The target was the oxidative stress genes repressor from Selenomonadaceae.

Target sequence: MLDNKKVTELLRKKGFKVTPQRLAIYNALCNTKAHPNAEMIFNKLQPYYPTMSLATIYKTVDILHEIGLINILNVGEDSFRYDANTSSHAHICCTECGRVDDIMIDFAKCVEEIASQSSYDVHRHQFYFYGTCAECKAKLNSKAKVS

Starting minibinder: GVEMAEVEAEVRTMEDLKQAILEALKQLGSGGNLRVKIKFKSPDSARAVVLVAAGDEPTDSRPAVRRLRQ

Folding the sequences together gives this model.
Amino acid sequence: MLDNKKVTELLRKKGFKVTPQRLAIYNALCNTKAHPNAEMIFNKLQPYYPTMSLATIYKTVDILHEIGLINILNVGEDSFRYDANTSSHAHICCTECGRVDDIMIDFAKCVEEIASQSSYDVHRHQFYFYGTCAECKAKLNSKAKVS
Amino acid sequence: GVEMAEVEAEVRTMEDLKQAILEALKQLGSGGNLRVKIKFKSPDSARAVVLVAAGDEPTDSRPAVRRLRQ
Repeated sequence: MLDNKKVTELLRKKGFKVTPQRLAIYNALCNTKAHPNAEMIFNKLQPYYPTMSLATIYKTVDILHEIGLINILNVGEDSFRYDANTSSHAHICCTECGRVDDIMIDFAKCVEEIASQSSYDVHRHQFYFYGTCAECKAKLNSKAKVS
Repeated sequence: GVEMAEVEAEVRTMEDLKQAILEALKQLGSGGNLRVKIKFKSPDSARAVVLVAAGDEPTDSRPAVRRLRQ
């Protein structure tokens, strides 16, 4: 993750304008582990930038992804989440509530073996696990036993 | 494009996962971005559906609301 000075430098190097909104969007992603979608970013920033549109958020996350500052997580149909931690790791999605958590396991060696045993040129890899989070599991157990 | 294949398998180890991915890749004709989704049947089971998608992601991160021309 980069500070504002380094982000400014990288955006300019890649030919993009630096705006307060673009920096705010990146900083919001750096300061959370919730893996927000565009609406969550919008709702968080709208009090500070009341005229900012969802279109600005989508454009900004596409720019940030293009320059390598964020990953885009496709956790389901029409369900994109954003992650400022670009180190190799996996994610787990709760099928009950939709929360997305990190799994700090590096699959790079697994991918290298897969690539060597196939004819595929693998450029990027993303691993997603789907299950039930501890909070939702506790709620389901409460309803099944005692309410 | 993105191409997708599924394999249902017991996934207890990293080797199990690799073999499931390799089996799914036999059904696909492209490389690029490798996206793997692992859905376990229940919390107490190693039985999983391993979905493998390969190919280029869309450059636009906006949700697809209409697919009339895609």

Every structure and binding outcome here was computed, and none was measured.

## Candidate 1

Swapping L to W at position 34 and R to V at position 62 made predicted binding far weaker than for the starting design, our incumbent. The binder's strand residue L34 had rested against target V122 and H125, and its R62 against target Y58. No reliable pose emerged, perhaps because tryptophan was too bulky.

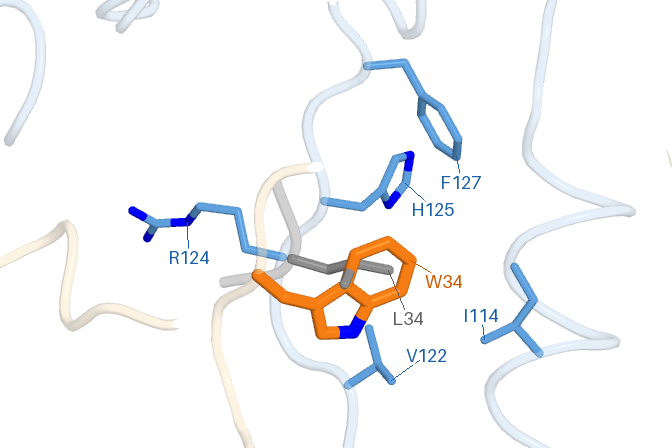
L to W at position 34, with the old side chain gray, the new one orange, and target residues including V122, H125 and F127 blue. In every panel, a dashed line is a polar contact in that particular model; the description keeps to bonds found in a majority of the models.

## Candidate 2

L to Q at position 34, with S to L at position 61, was predicted to destabilize the complex greatly. The binder could not be placed with confidence. Glutamine brought polarity to a packing site, while leucine could not supply serine's side-chain hydrogen bond to target D62.

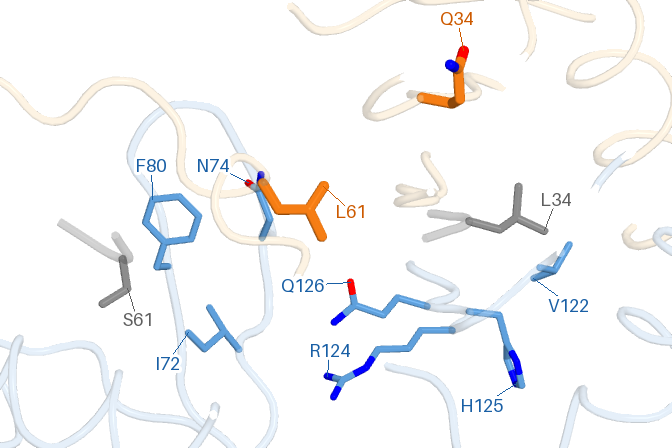
L to Q at position 34 and S to L at position 61, overlaid on the earlier pose, with target N74, F80, V122 and H125.

## Candidate 3

With L to V at position 17 and L to Y at position 25, modelled association was strongly disfavored relative to the incumbent. These first-helix leucines had touched target F127 and Y120, respectively. Shrinking one and enlarging the other may have spoiled the fit, though no dependable pose showed how.

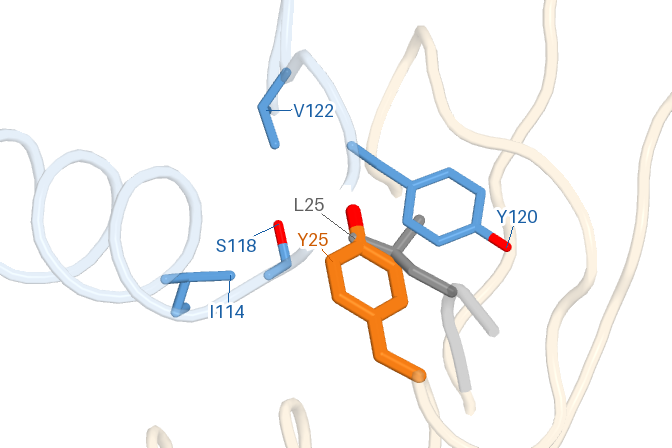
L to Y at position 25, with target I114, S118 and Y120.

## Candidate 4

The form carrying M to W at position 14 and L to N at position 34 was predicted to perform worse than the incumbent. Binder W14 kept target F107 but lost C110. In a shifted pose, binder N34 lacked leucine's backbone hydrogen bonds to target R124 and Q126, suggesting that hydrophobic packing had helped hold the strands together.

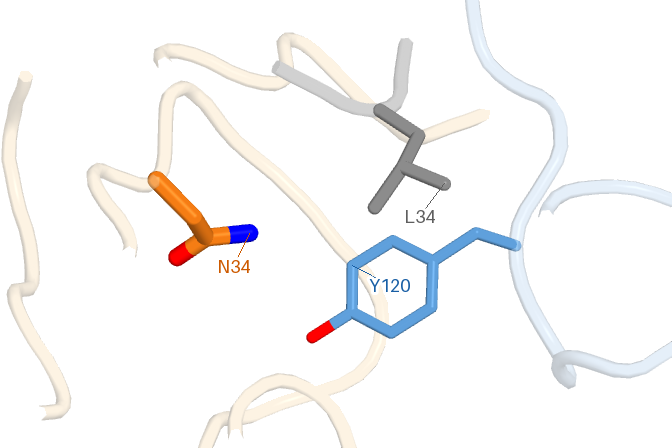
L to N at position 34 near target Y120, with the old binder overlaid on the new pose.

## Candidate 5

G to Y at position 32 and K to M at position 39 gave a weaker predicted binder. In the binder's loop, G32 had made backbone hydrogen bonds with target D121 and H123, which tyrosine only grazed. Binder M39 still met target Y130, so the loop swap seemed the likelier cause.

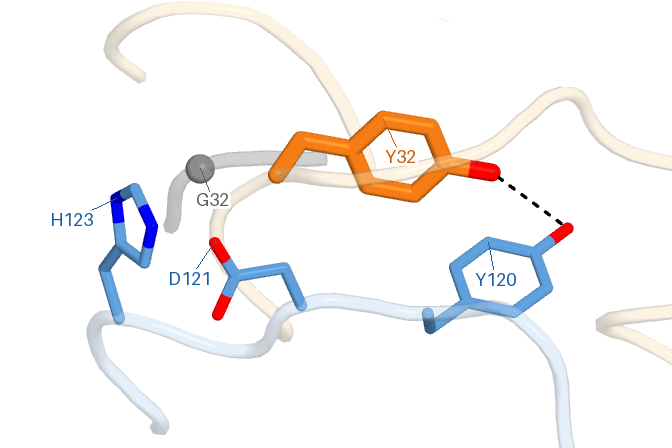
G to Y at position 32, with target Y120, D121 and H123.

## Candidate 6

With S to E at position 30 and R to K at position 35, computed binding appeared diminished. Binder K35 preserved the contact with target Y128, but E30 lost serine's backbone hydrogen bond to target Y120. Nearby contacts with target D121 and V122 also went, suggesting a disturbed loop.

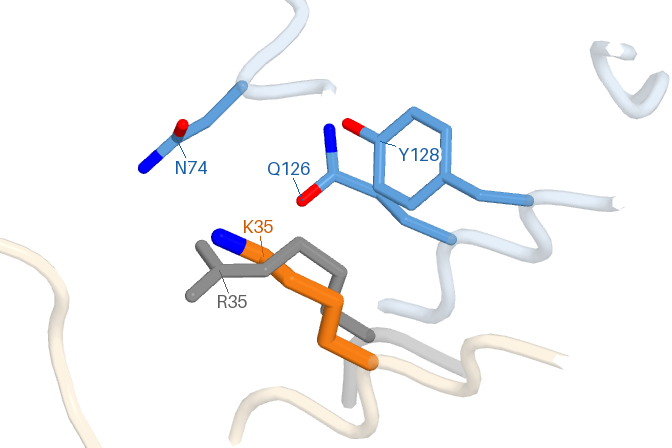
R to K at position 35, with target N74, Q126 and Y128.

## Candidate 7

Against the incumbent, K to G at position 18 with L to I at position 25 was predicted to bind far more weakly. Binder K18 had formed a salt bridge with target E113 and leaned on I114. Glycine could do neither and tends to loosen helices, possibly explaining why no convincing pose formed.

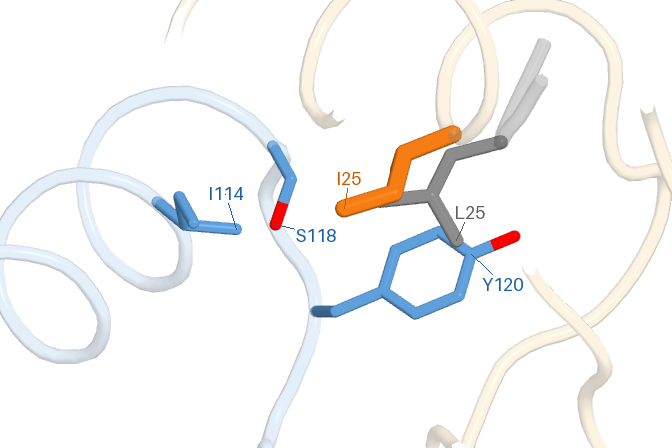
L to I at position 25, with target I114, S118 and Y120.

## Candidate 8

L to I at position 22 and L to R at position 34 severely destabilized the modelled complex, leaving its pose uncertain. Binder L22 had lain against target I114 and Q117. Isoleucine suits helices less well, and arginine may have forced a charge against the target's hydrophobic V122.

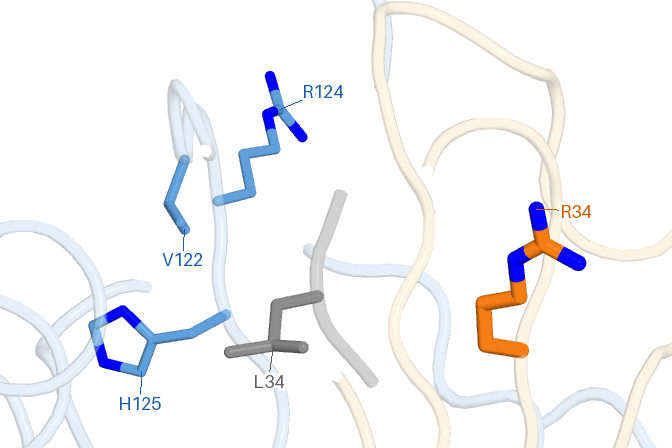
L to R at position 34, overlaid on the earlier pose, with target V122, R124 and H125.

## Candidate 9

For the binder carrying K to L at position 18 and L to M at position 22, predicted association was heavily disfavored. Both new side chains touched target I114, and methionine also reached target S118, but the salt bridge to target E113 was gone. Hydrophobic contact apparently did not make up for the charge pair, although neither swap was tested alone.

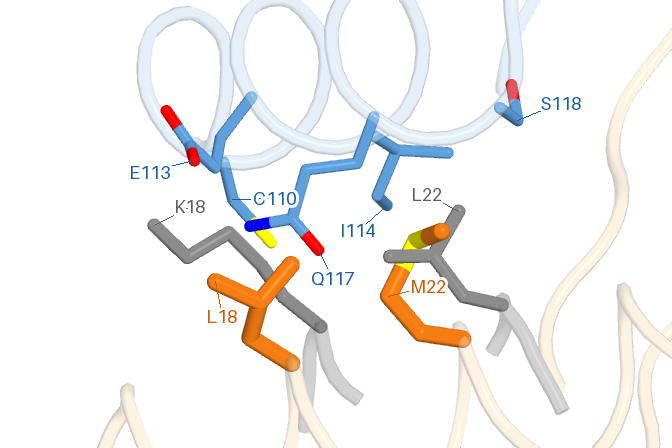
K to L at position 18 and L to M at position 22, with target E113, I114, Q117 and S118.

## Candidate 10

The form with L to S at position 17 and L to Y at position 22 performed far worse in the prediction. There was no trustworthy pose. Small, polar serine may have covered target F127 poorly, and tyrosine may have crowded target I114 and Q117.

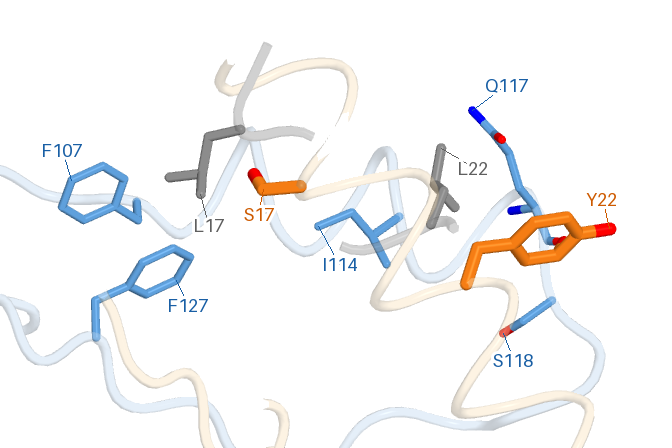
L to Y at position 22 and L to S at position 17, with target I114, Q117 and F127.

## Candidate 11

K to F at position 18 with S to E at position 30 made a much weaker predicted binder. Its placement was unresolved, but phenylalanine could not pair with the charge of target E113, again suggesting a role for the lysine.

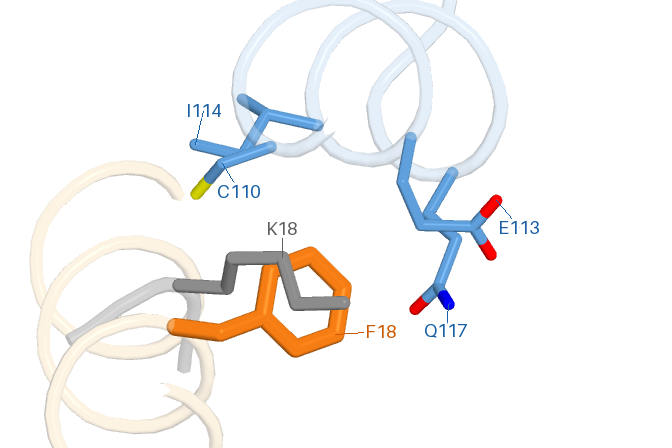
K to F at position 18, with target C110, E113 and I114.

## Candidate 12

In the presence of I to L at position 21 and A to H at position 64, modelled binding appeared reduced. Binder L21 still met target I114 and F127, while H64 merely brushed target D62. The pose shifted and shed packing elsewhere, including against target C110 and H125, so side-chain shape may have mattered.

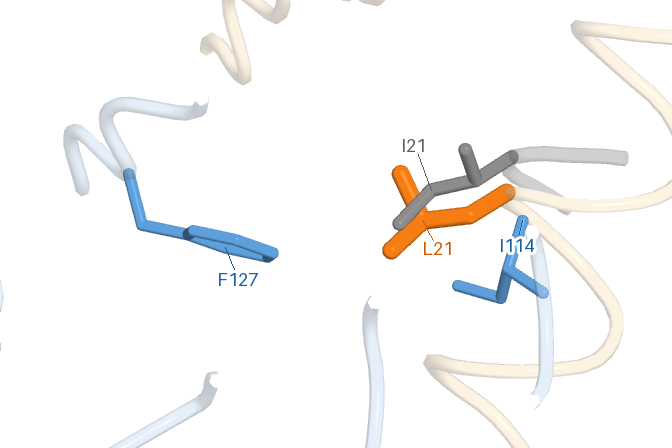
I to L at position 21, with target I114 and F127.

## Candidate 13

G to T at position 32 with N to Q at position 33 was about equivalent to the incumbent in predicted binding, and was not kept. Binder T32 made backbone hydrogen bonds with target H123 and R124, and Q33 stayed against target R124. New packing against target H123 may have offset contacts lost at target Y120, V122 and H125.

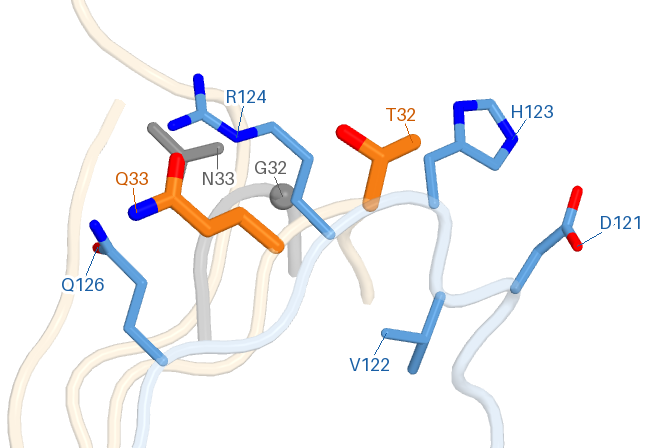
G to T at position 32 and N to Q at position 33, with target D121, H123 and R124.

## Candidate 14

V to S at position 36 and K to V at position 37 destabilized the computed complex. The strands stayed paired, contacts with target F127, Y128 and Y130 persisted, and serine added a hydrogen bond to target H125. The contacts offered no clear explanation, though shorter side chains may have covered those rings less well.

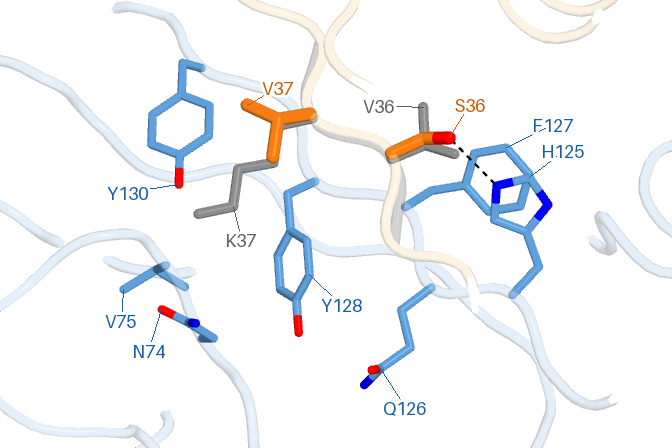
V to S at position 36 and K to V at position 37, with target H125, F127, Y128 and Y130.

## Candidate 15

With R to Q at position 35 and I to R at position 38, association was predicted to be strongly disfavored. Binder I38 had sat against target F129 while its backbone paired with target Y128 and Y130. No credible pose remained, plausibly because this hydrophobic site could not accommodate a charge.

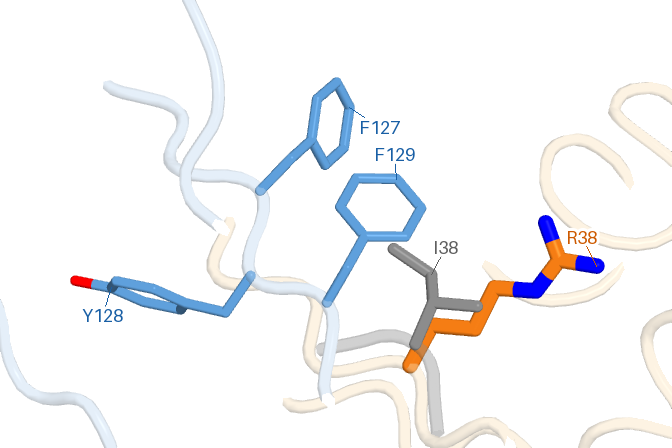
I to R at position 38, with target F127, Y128 and F129.

## Candidate 16

The form with R to Q at position 35 and K to R at position 39 was predicted to perform better, and became the incumbent. Binder Q35 only skimmed target Y128, where arginine had packed, and R39 lay against target Y130 as lysine had. These contacts did not explain the gain. The result did point to arginine at binder position 38 as the previous candidate's problem.

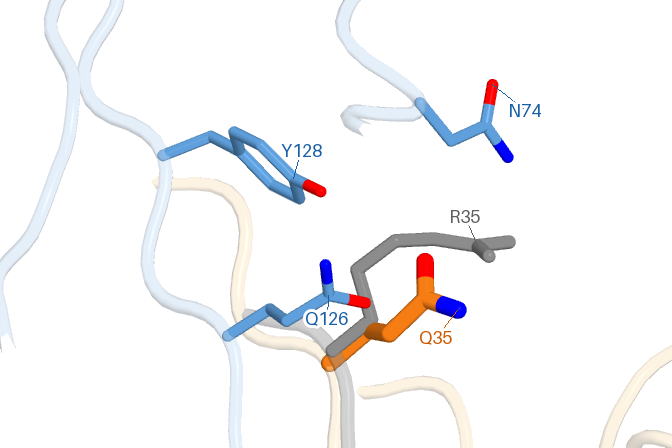
R to Q at position 35, with target N74, Q126 and Y128.

## Candidate 17

K to H at position 37 and I to L at position 38 gave a stronger predicted binder than the new incumbent, and both swaps were carried forward. Binder H37 stayed against target Y128 and Y130, trading a hydrogen bond to the target's N74 backbone for one to Y130. Binder L38 preserved strand pairing and contact with target F129. The pose shifted, and the binder's second helix gained contacts with target N74, D78 and F80, which may have contributed.

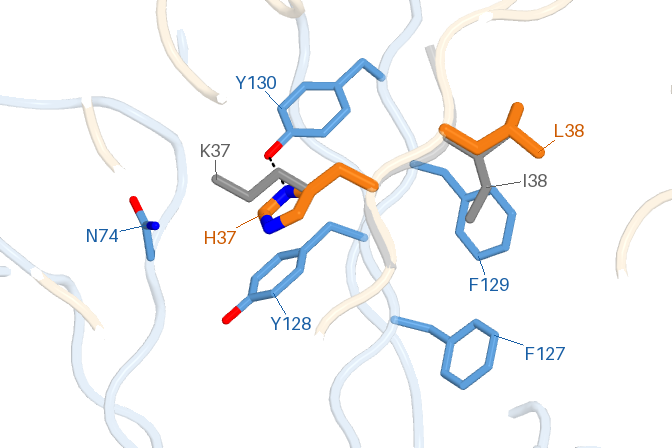
K to H at position 37 and I to L at position 38, with target N74, Y128, F129 and Y130.

## Candidate 18

With L to V at position 25 and G to A at position 32, predicted binding appeared essentially unaffected, so the incumbent stayed. Binder V25 still reached target Y120. Alanine added packing against target H123 and a backbone hydrogen bond to target R124, perhaps balancing packing lost elsewhere.

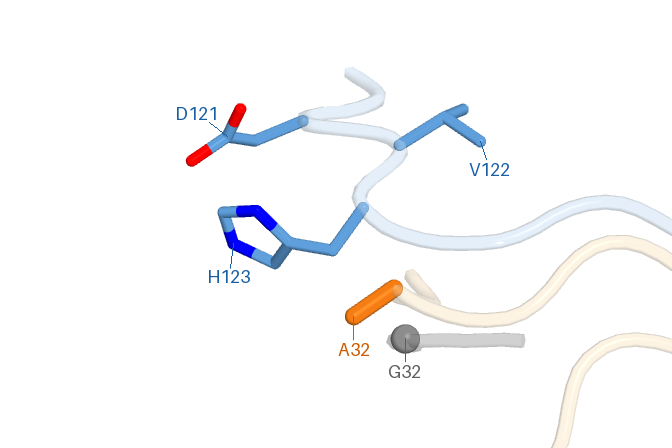
G to A at position 32, with target D121, V122 and H123.

## Candidate 19

Against the incumbent, I to T at position 21 with R to P at position 62 gave weaker predicted binding. The smaller, more polar threonine lost target F127. Proline gave up arginine's hydrogen bond to the target's D78 backbone and its contact with F80, and may also have distorted the binder's second helix.

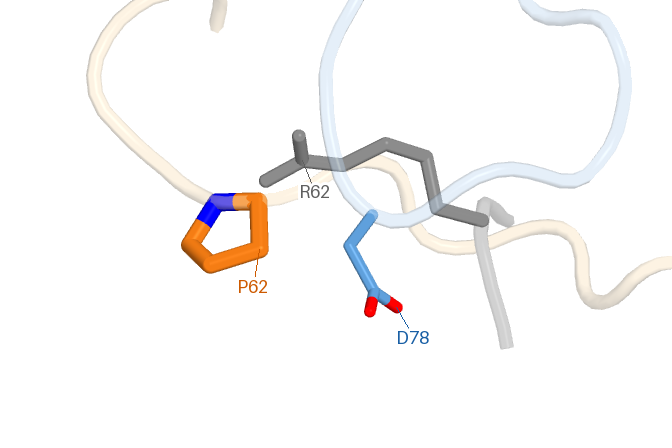
R to P at position 62 near target D78, with the old binder overlaid on the new pose.

## What the predictions favored

The best design was candidate 17, predicted to bind far better than the start. It carried R to Q at position 35, K to H at position 37, I to L at position 38 and K to R at position 39.

Final sequence: GVEMAEVEAEVRTMEDLKQAILEALKQLGSGGNLQVHLRFKSPDSARAVVLVAAGDEPTDSRPAVRRLRQ

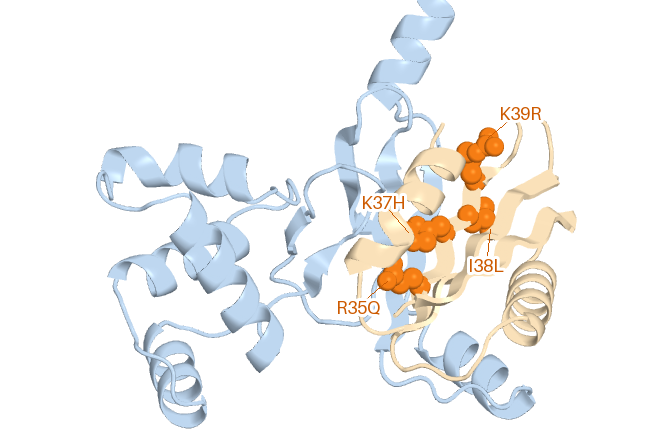
The final complex, with the target pale blue, the binder pale orange and side chains differing from the start as orange spheres.

Because swaps came in pairs, preferences at single positions remained inferences. The predictions favored a binder strand paired with the target's backbone from R124 to Y130. Along it, binder positions 34, 36 and 38 suited aliphatic side chains, facing target V122, F127 and F129. Binder H37 and R39 covered target Y130, with glutamine accepted at position 35.

On the binder's first helix, the favored arrangement was hydrophobic residues at positions 14, 21, 22 and 25 against target F107, I114 and Y120, with lysine at position 18 opposite target E113. On the second helix, binder S61 hydrogen-bonded to target N74, while R62, R66 and R69 engaged the target's acidic loop around E77 and D78. Binder loop position 32 tolerated small residues.

The changes to avoid, on these predictions, were bulky or polar residues at binder position 34, polar ones at 21 or 36, a charge at 38, a large ring at 32, glutamate at 30, and loss of the positive side chains at 18 or 62.